# Fitting a nanobody to a bacterial adhesin

How do you grip a surface where oily side chains, exposed backbone and charged groups lie side by side? Each calls for different chemistry, and a binder has to supply it all from a few loops. Our target is an adhesin from Pseudonocardiaceae, possibly a single domain of it, and our binder is a 122-residue nanobody.

Target: MIDIDTTAARAIDELTTATGVGRQGGLRITCPDHSTDRDFELSIQPHPEVDDVVVVRDDVRVFLDPRAARALTGKVLDVRRRHAGRIHFGVYPQA

Starting nanobody: QVQLAESGGGLVQAGGSLRLSCAASGRGSIIIFEGWFRQAPGKERDFVAGILVKSGSTYYADSVKGRFTITRDNYKNTLYLQMDSLKPEDTAVYYCKGLTTRRGSLEIRDVWGQGTLVTVSS

The structures here are models, so every effect on binding is a prediction rather than a measurement. Residues are numbered sequentially along each chain, not by an antibody scheme. Each variant is built on and compared with the template, the best design so far. Swaps are always in the nanobody.

## The CDR2 and CDR3 loops

Q: Leu52 in CDR2 rests against the target's Val21, Ile44 and Pro46. What does L52I do?

A: The swap is predicted to be beneficial and enters the template. Ile52 meets the target's Gln45 and Pro46, while the nanobody's Phe37 reaches Ala18 and its Tyr59 hydrogen-bonds to the Thr19 backbone. The different branching may let this whole face settle more closely.

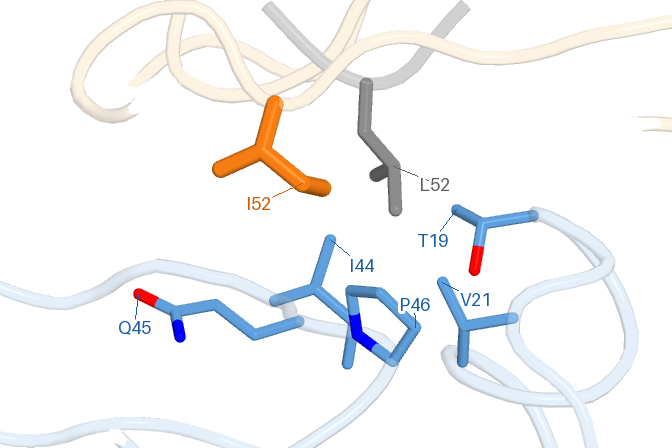
L52I beside target Val21, Ile44, Gln45 and Pro46, with the old side chain gray, the new one orange and target residues blue. These views use one predicted model apiece and draw its polar contacts as dashes; some don't hold up in repeat predictions, and the text doesn't count them.

Q: Glu107 in CDR3 forms a salt bridge with the target's Arg86 and leans on His88. How does E107D fare?

A: It is predicted to be neutral, so the template stands. Aspartate keeps both contacts and hydrogen-bonds to His88. Either acid seems able to span the gap.

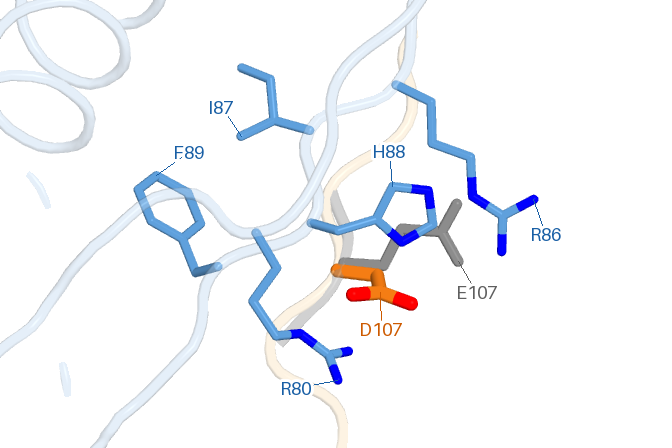
E107D with target Arg86 and His88.

Q: Gly104 only grazes the target's Asp39 and Phe40. What happens with G104Y?

A: Tyrosine is predicted to be tolerated, and is not kept. It lies against the target's Pro32 and Asp39, but the nanobody's Lys54 now sits near the like-charged Arg28, perhaps offsetting any gain.

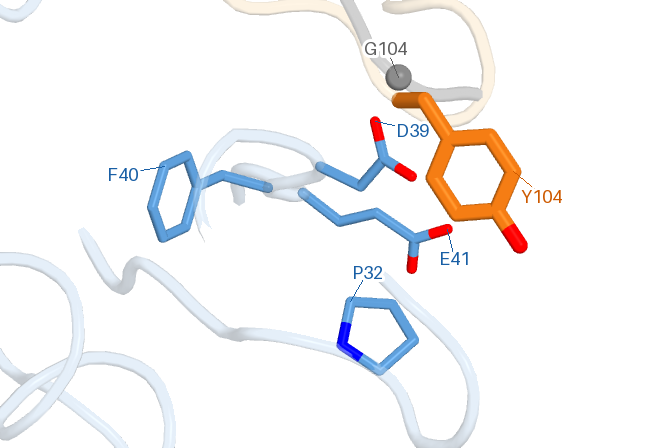
G104Y with target Pro32, Asp39 and Phe40.

## Around the target's Thr19 and Phe89

Q: Phe33 in CDR1 presses on the target's Thr19, and Lys54 brushes its Glu41. What about F33I/K54S?

A: The pair is predicted to be severely damaging and is dropped. No reliable bound arrangement emerges, and this variant cannot separate the two swaps.

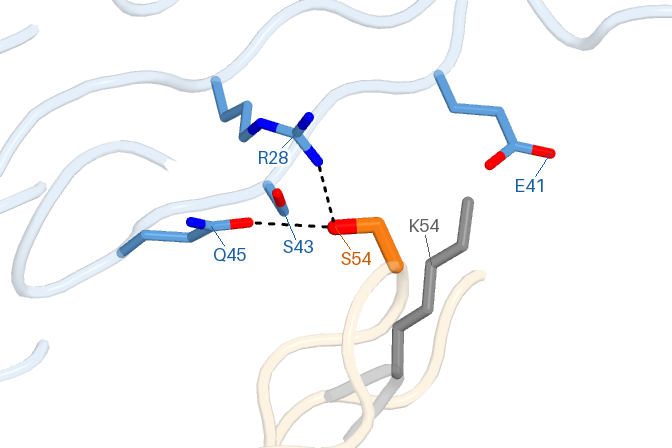
K54S with target Arg28, Glu41 and Ser43.

Q: What does F33L alone do at that Thr19 contact?

A: It is predicted to be strongly deleterious, again leaving no trustworthy model of the complex. Leucine is hydrophobic too, so the ring's size or flatness probably matters. Phe33 stays.

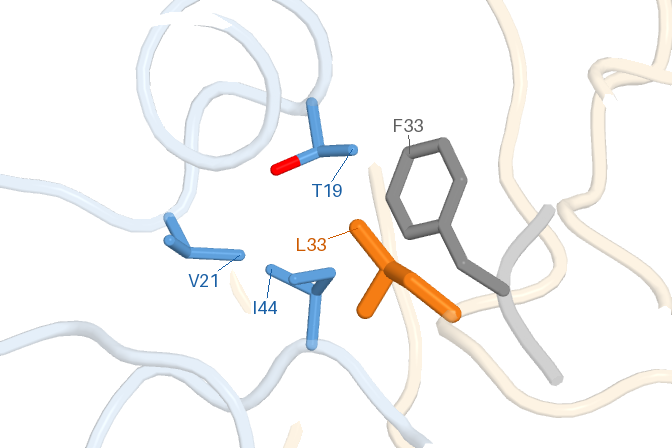
F33L with target Thr19, Val21 and Ile44.

Q: Tyr59 bonds to the target's Thr19 backbone and covers Gly20 and Val21. Leu106 touches the target's Leu42, Phe89, Gly90 and Val91, and pairs its backbone with Phe89. How does Y59F/L106K do?

A: Heavy damage is predicted, with no dependable placement of the nanobody, and the template is unchanged. One swap removes a hydrogen-bonding hydroxyl and the other brings a charge to an oily patch. Either could be responsible.

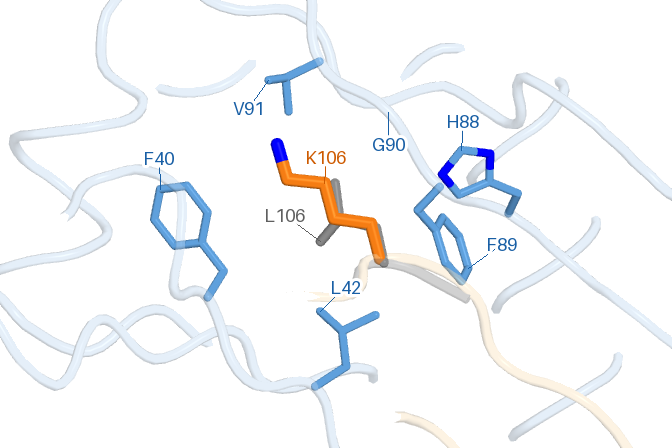
L106K with target Leu42, Phe89, Gly90 and Val91.

Q: Starting from the same leucine, among the target's Leu42, Phe89 and Val91, what does L106W do?

A: This variant is predicted to be advantageous and becomes the template. Trp106 keeps the backbone bond and those three neighbors, and extends to the target's Ile29, Phe40 and Leu77. It likely fills a hydrophobic pocket that leucine only partly occupied. Meanwhile, Lys54 replaces Arg103 as the salt-bridge partner of the target's Glu41.

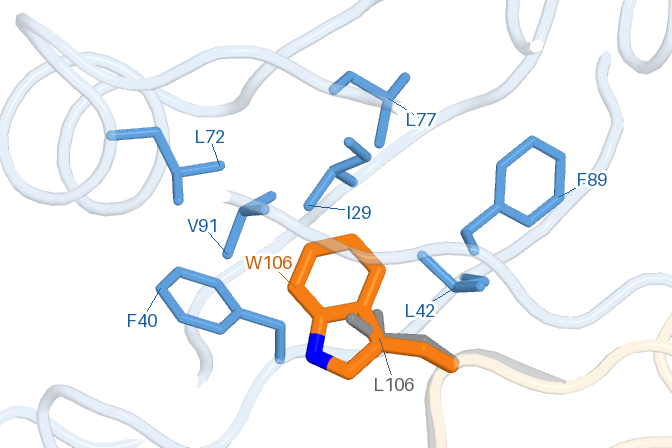
L106W with target Ile29, Phe40, Leu42, Leu77, Phe89 and Val91.

Q: Phe33 still rests on the target's Thr19, while Asp110 touches its Gly85 and bonds to it backbone to backbone. What comes of F33Y/D110S?

A: The pair is predicted to be beneficial, and both swaps carry forward. Tyr33 keeps a ring on Thr19 and adds a hydrogen bond to its backbone, Ser110 preserves the Gly85 contacts, and the nanobody's Leu99 reaches the target's Ile44. The added bond is a plausible reason, but neither swap is tested alone.

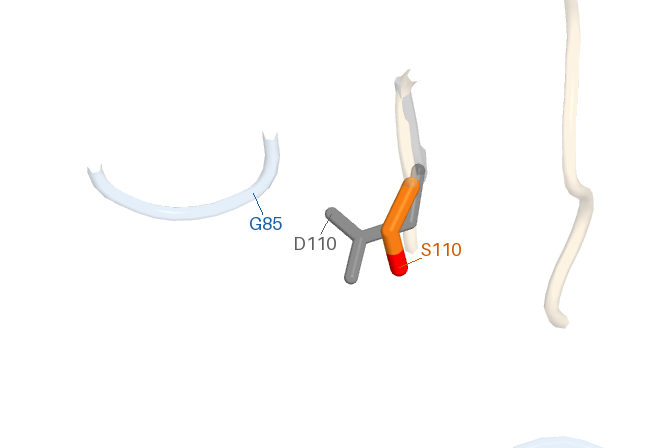
D110S with target Gly85.

## CDR3 along the target's strands and helix

Q: Ile108 contacts the target's Leu15 and Leu42 and pairs its backbone with Ile87. Arg109 lies against the target's like-charged Arg86. What does I108M/R109Y do?

A: The prediction is deleterious, so neither is kept. Met108 retains the backbone bond and Leu42, but trades Leu15 for Leu27 and Ser43. Tyr109 rests on Arg86, and the nanobody's Leu99 loses Thr19. A looser hold on the target's helix may explain it, though the blame cannot be assigned to one swap.

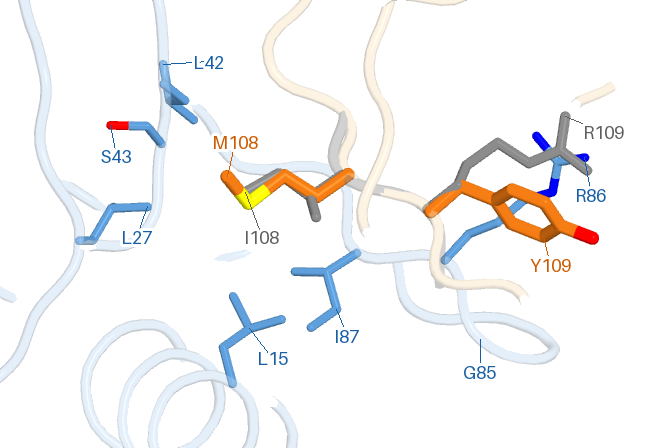
I108M/R109Y with target Leu15, Leu27, Leu42, Arg86 and Ile87.

Q: Thr101 hardly reaches the target's Leu42, and Arg109 still faces Arg86. How about T101L/R109E?

A: Together they are predicted to be neutral and are set aside. Leu101 meets the target's Glu41 and Leu42, and Glu109 forms a salt bridge with Arg86. The contacts look favorable and don't explain the flat result.

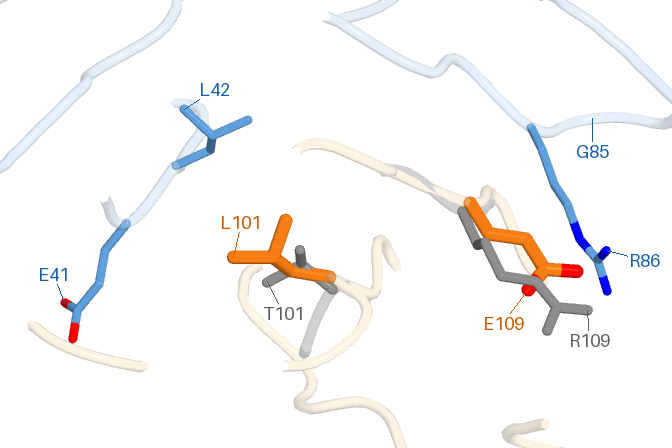
T101L/R109E with target Glu41, Leu42 and Arg86.

Q: Leu99 sits against the target's Leu15, Thr19 and Ile44. What is the effect of L99K?

A: Lysine is predicted to be very damaging, and leucine stays. Lys99 still touches Leu15 and Thr19 but loses Ile44. The nanobody's Phe47 also leaves Thr19, and its Ile52 leaves Gln45 and Pro46. A charge in this largely nonpolar spot probably unsettles the surrounding interface.

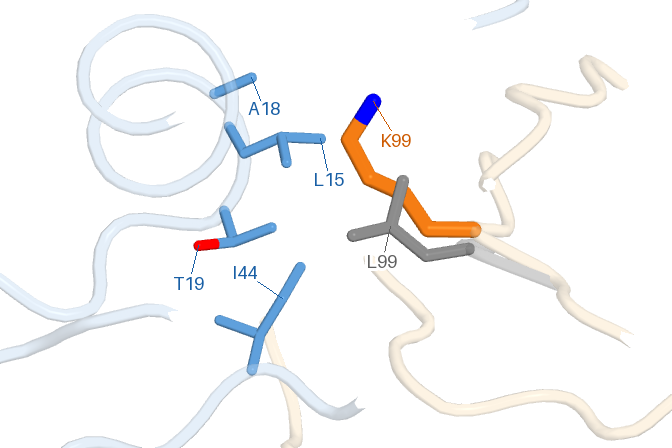
L99K with target Leu15, Ala18, Thr19 and Ile44.

## CDR1 and more of CDR3

Q: Ile32 leans on the target's Ser43, and Ser105 skims its Phe40 and Leu42. What does I32N/S105N do?

A: This combination is predicted to be deleterious and is dropped. Both asparagines keep the old contacts, and a few others appear, including Trp106 against the target's Leu72. The contacts offer no clear cause.

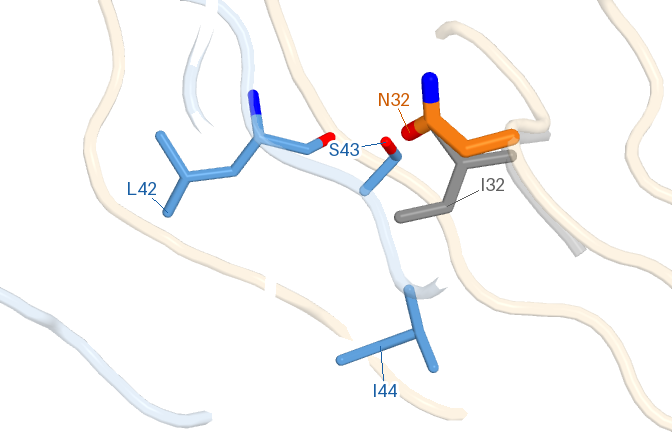
I32N with target Leu42, Ser43 and Ile44.

Q: Lys97 makes only glancing contact with the target's Ala18. Does K97L change anything?

A: It is predicted to be tolerated, without displacing the template. Leucine is just as distant, which may be why removing the charge matters so little.

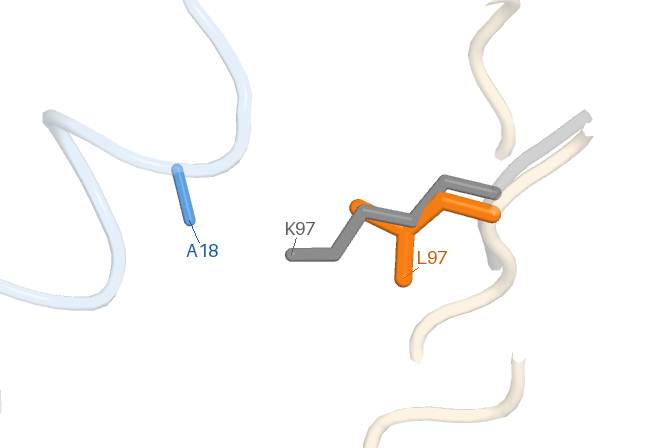
K97L with target Ala18.

Q: Back at Ile32, against the target's Ser43, how does I32L fare?

A: It is predicted to be damaging, so isoleucine remains. Leu32 touches the target's Leu42 as well as Ser43, so lost contact is not the explanation. Isoleucine's branch next to the backbone, which asparagine also lacks, may help shape the loop.

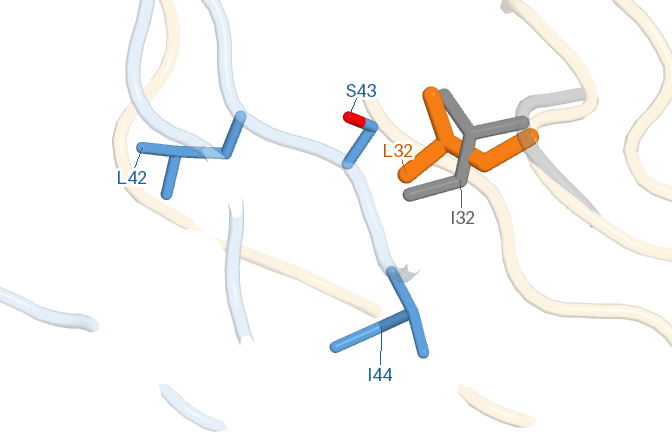
I32L with target Leu42, Ser43 and Ile44.

Q: Ser29 has no lasting contact with the target, whose Arg86 still neighbors Arg109. What about S29P/R109E?

A: A neutral effect is predicted, and neither swap is adopted. Pro29 makes no lasting contact either, and Glu109 again bridges to Arg86. That charge pair may be too exposed to water to add much.

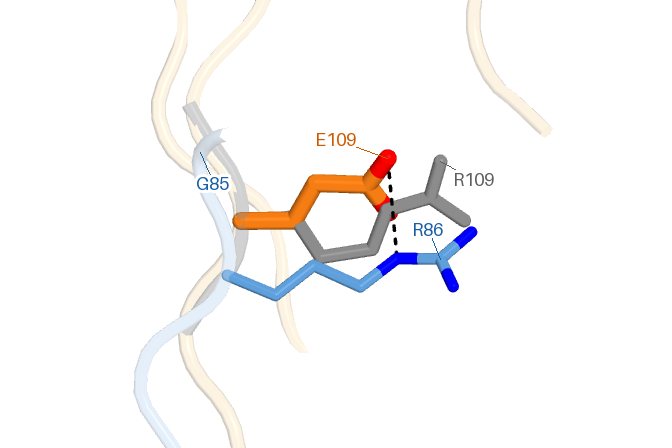
R109E with target Gly85 and Arg86.

Q: Arg103 no longer holds any consistent target contact. What does R103K do?

A: The swap is predicted to be neutral and is not kept. Lysine carries the same charge and likewise finds no stable partner.

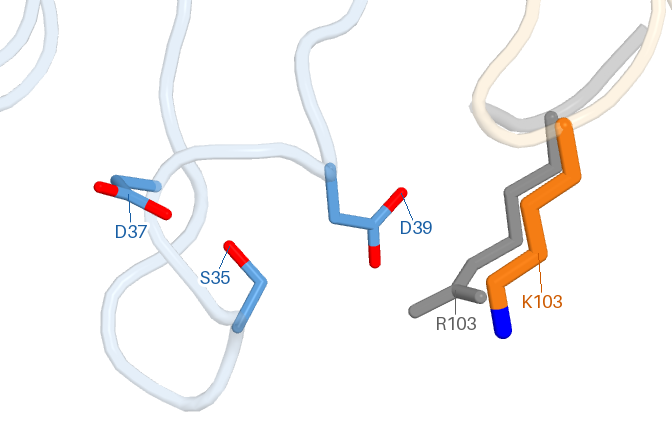
R103K with target Ser35, Asp37 and Asp39.

## The whole interface

The best design carries F33Y/L52I/L106W/D110S. It is predicted to be far better than the starting nanobody, and its interface is modeled with confidence.

Final nanobody: QVQLAESGGGLVQAGGSLRLSCAASGRGSIIIYEGWFRQAPGKERDFVAGIIVKSGSTYYADSVKGRFTITRDNYKNTLYLQMDSLKPEDTAVYYCKGLTTRRGSWEIRSVWGQGTLVTVSS

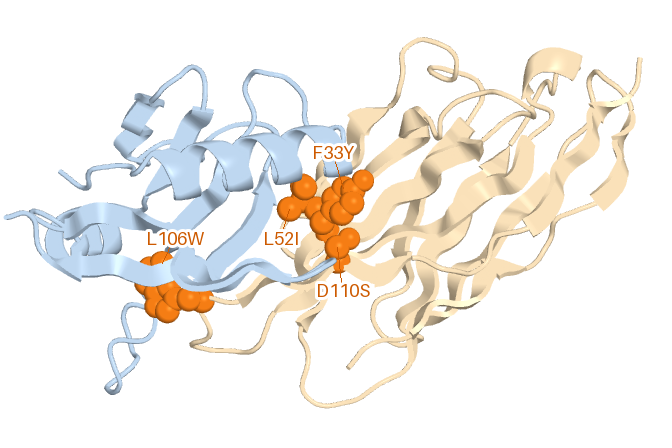
The final complex, with the target pale blue, the nanobody pale orange and the side chains that differ from the start as orange spheres.

The predictions favor well-fitted hydrophobic side chains supported by hydrogen bonds to the target's backbone. Nanobody position 106 does best with tryptophan, filling the pocket that includes the target's Ile29, Phe40, Leu42 and Val91. Leu99 and Ile108 cover the target's Leu15, while the backbones of 106, 108 and 110 pair with the target's Phe89, Ile87 and Gly85.

Around the target's Thr19, the models favor an aromatic ring at nanobody position 33, and the best design has tyrosines at both 33 and 59 bonding to that threonine's backbone. Isoleucine is preferred over leucine at 32 and 52, so shape counts even between isomers.

The predictions argue against lysine at 99 and leucine at 33. Lysine at 106, phenylalanine at 59 and methionine at 108 are suspect too, though each appears only alongside another swap. Changes at the loosely engaged positions 97, 103 and 104, and an extra salt bridge to the target's Arg86, bring no predicted gain.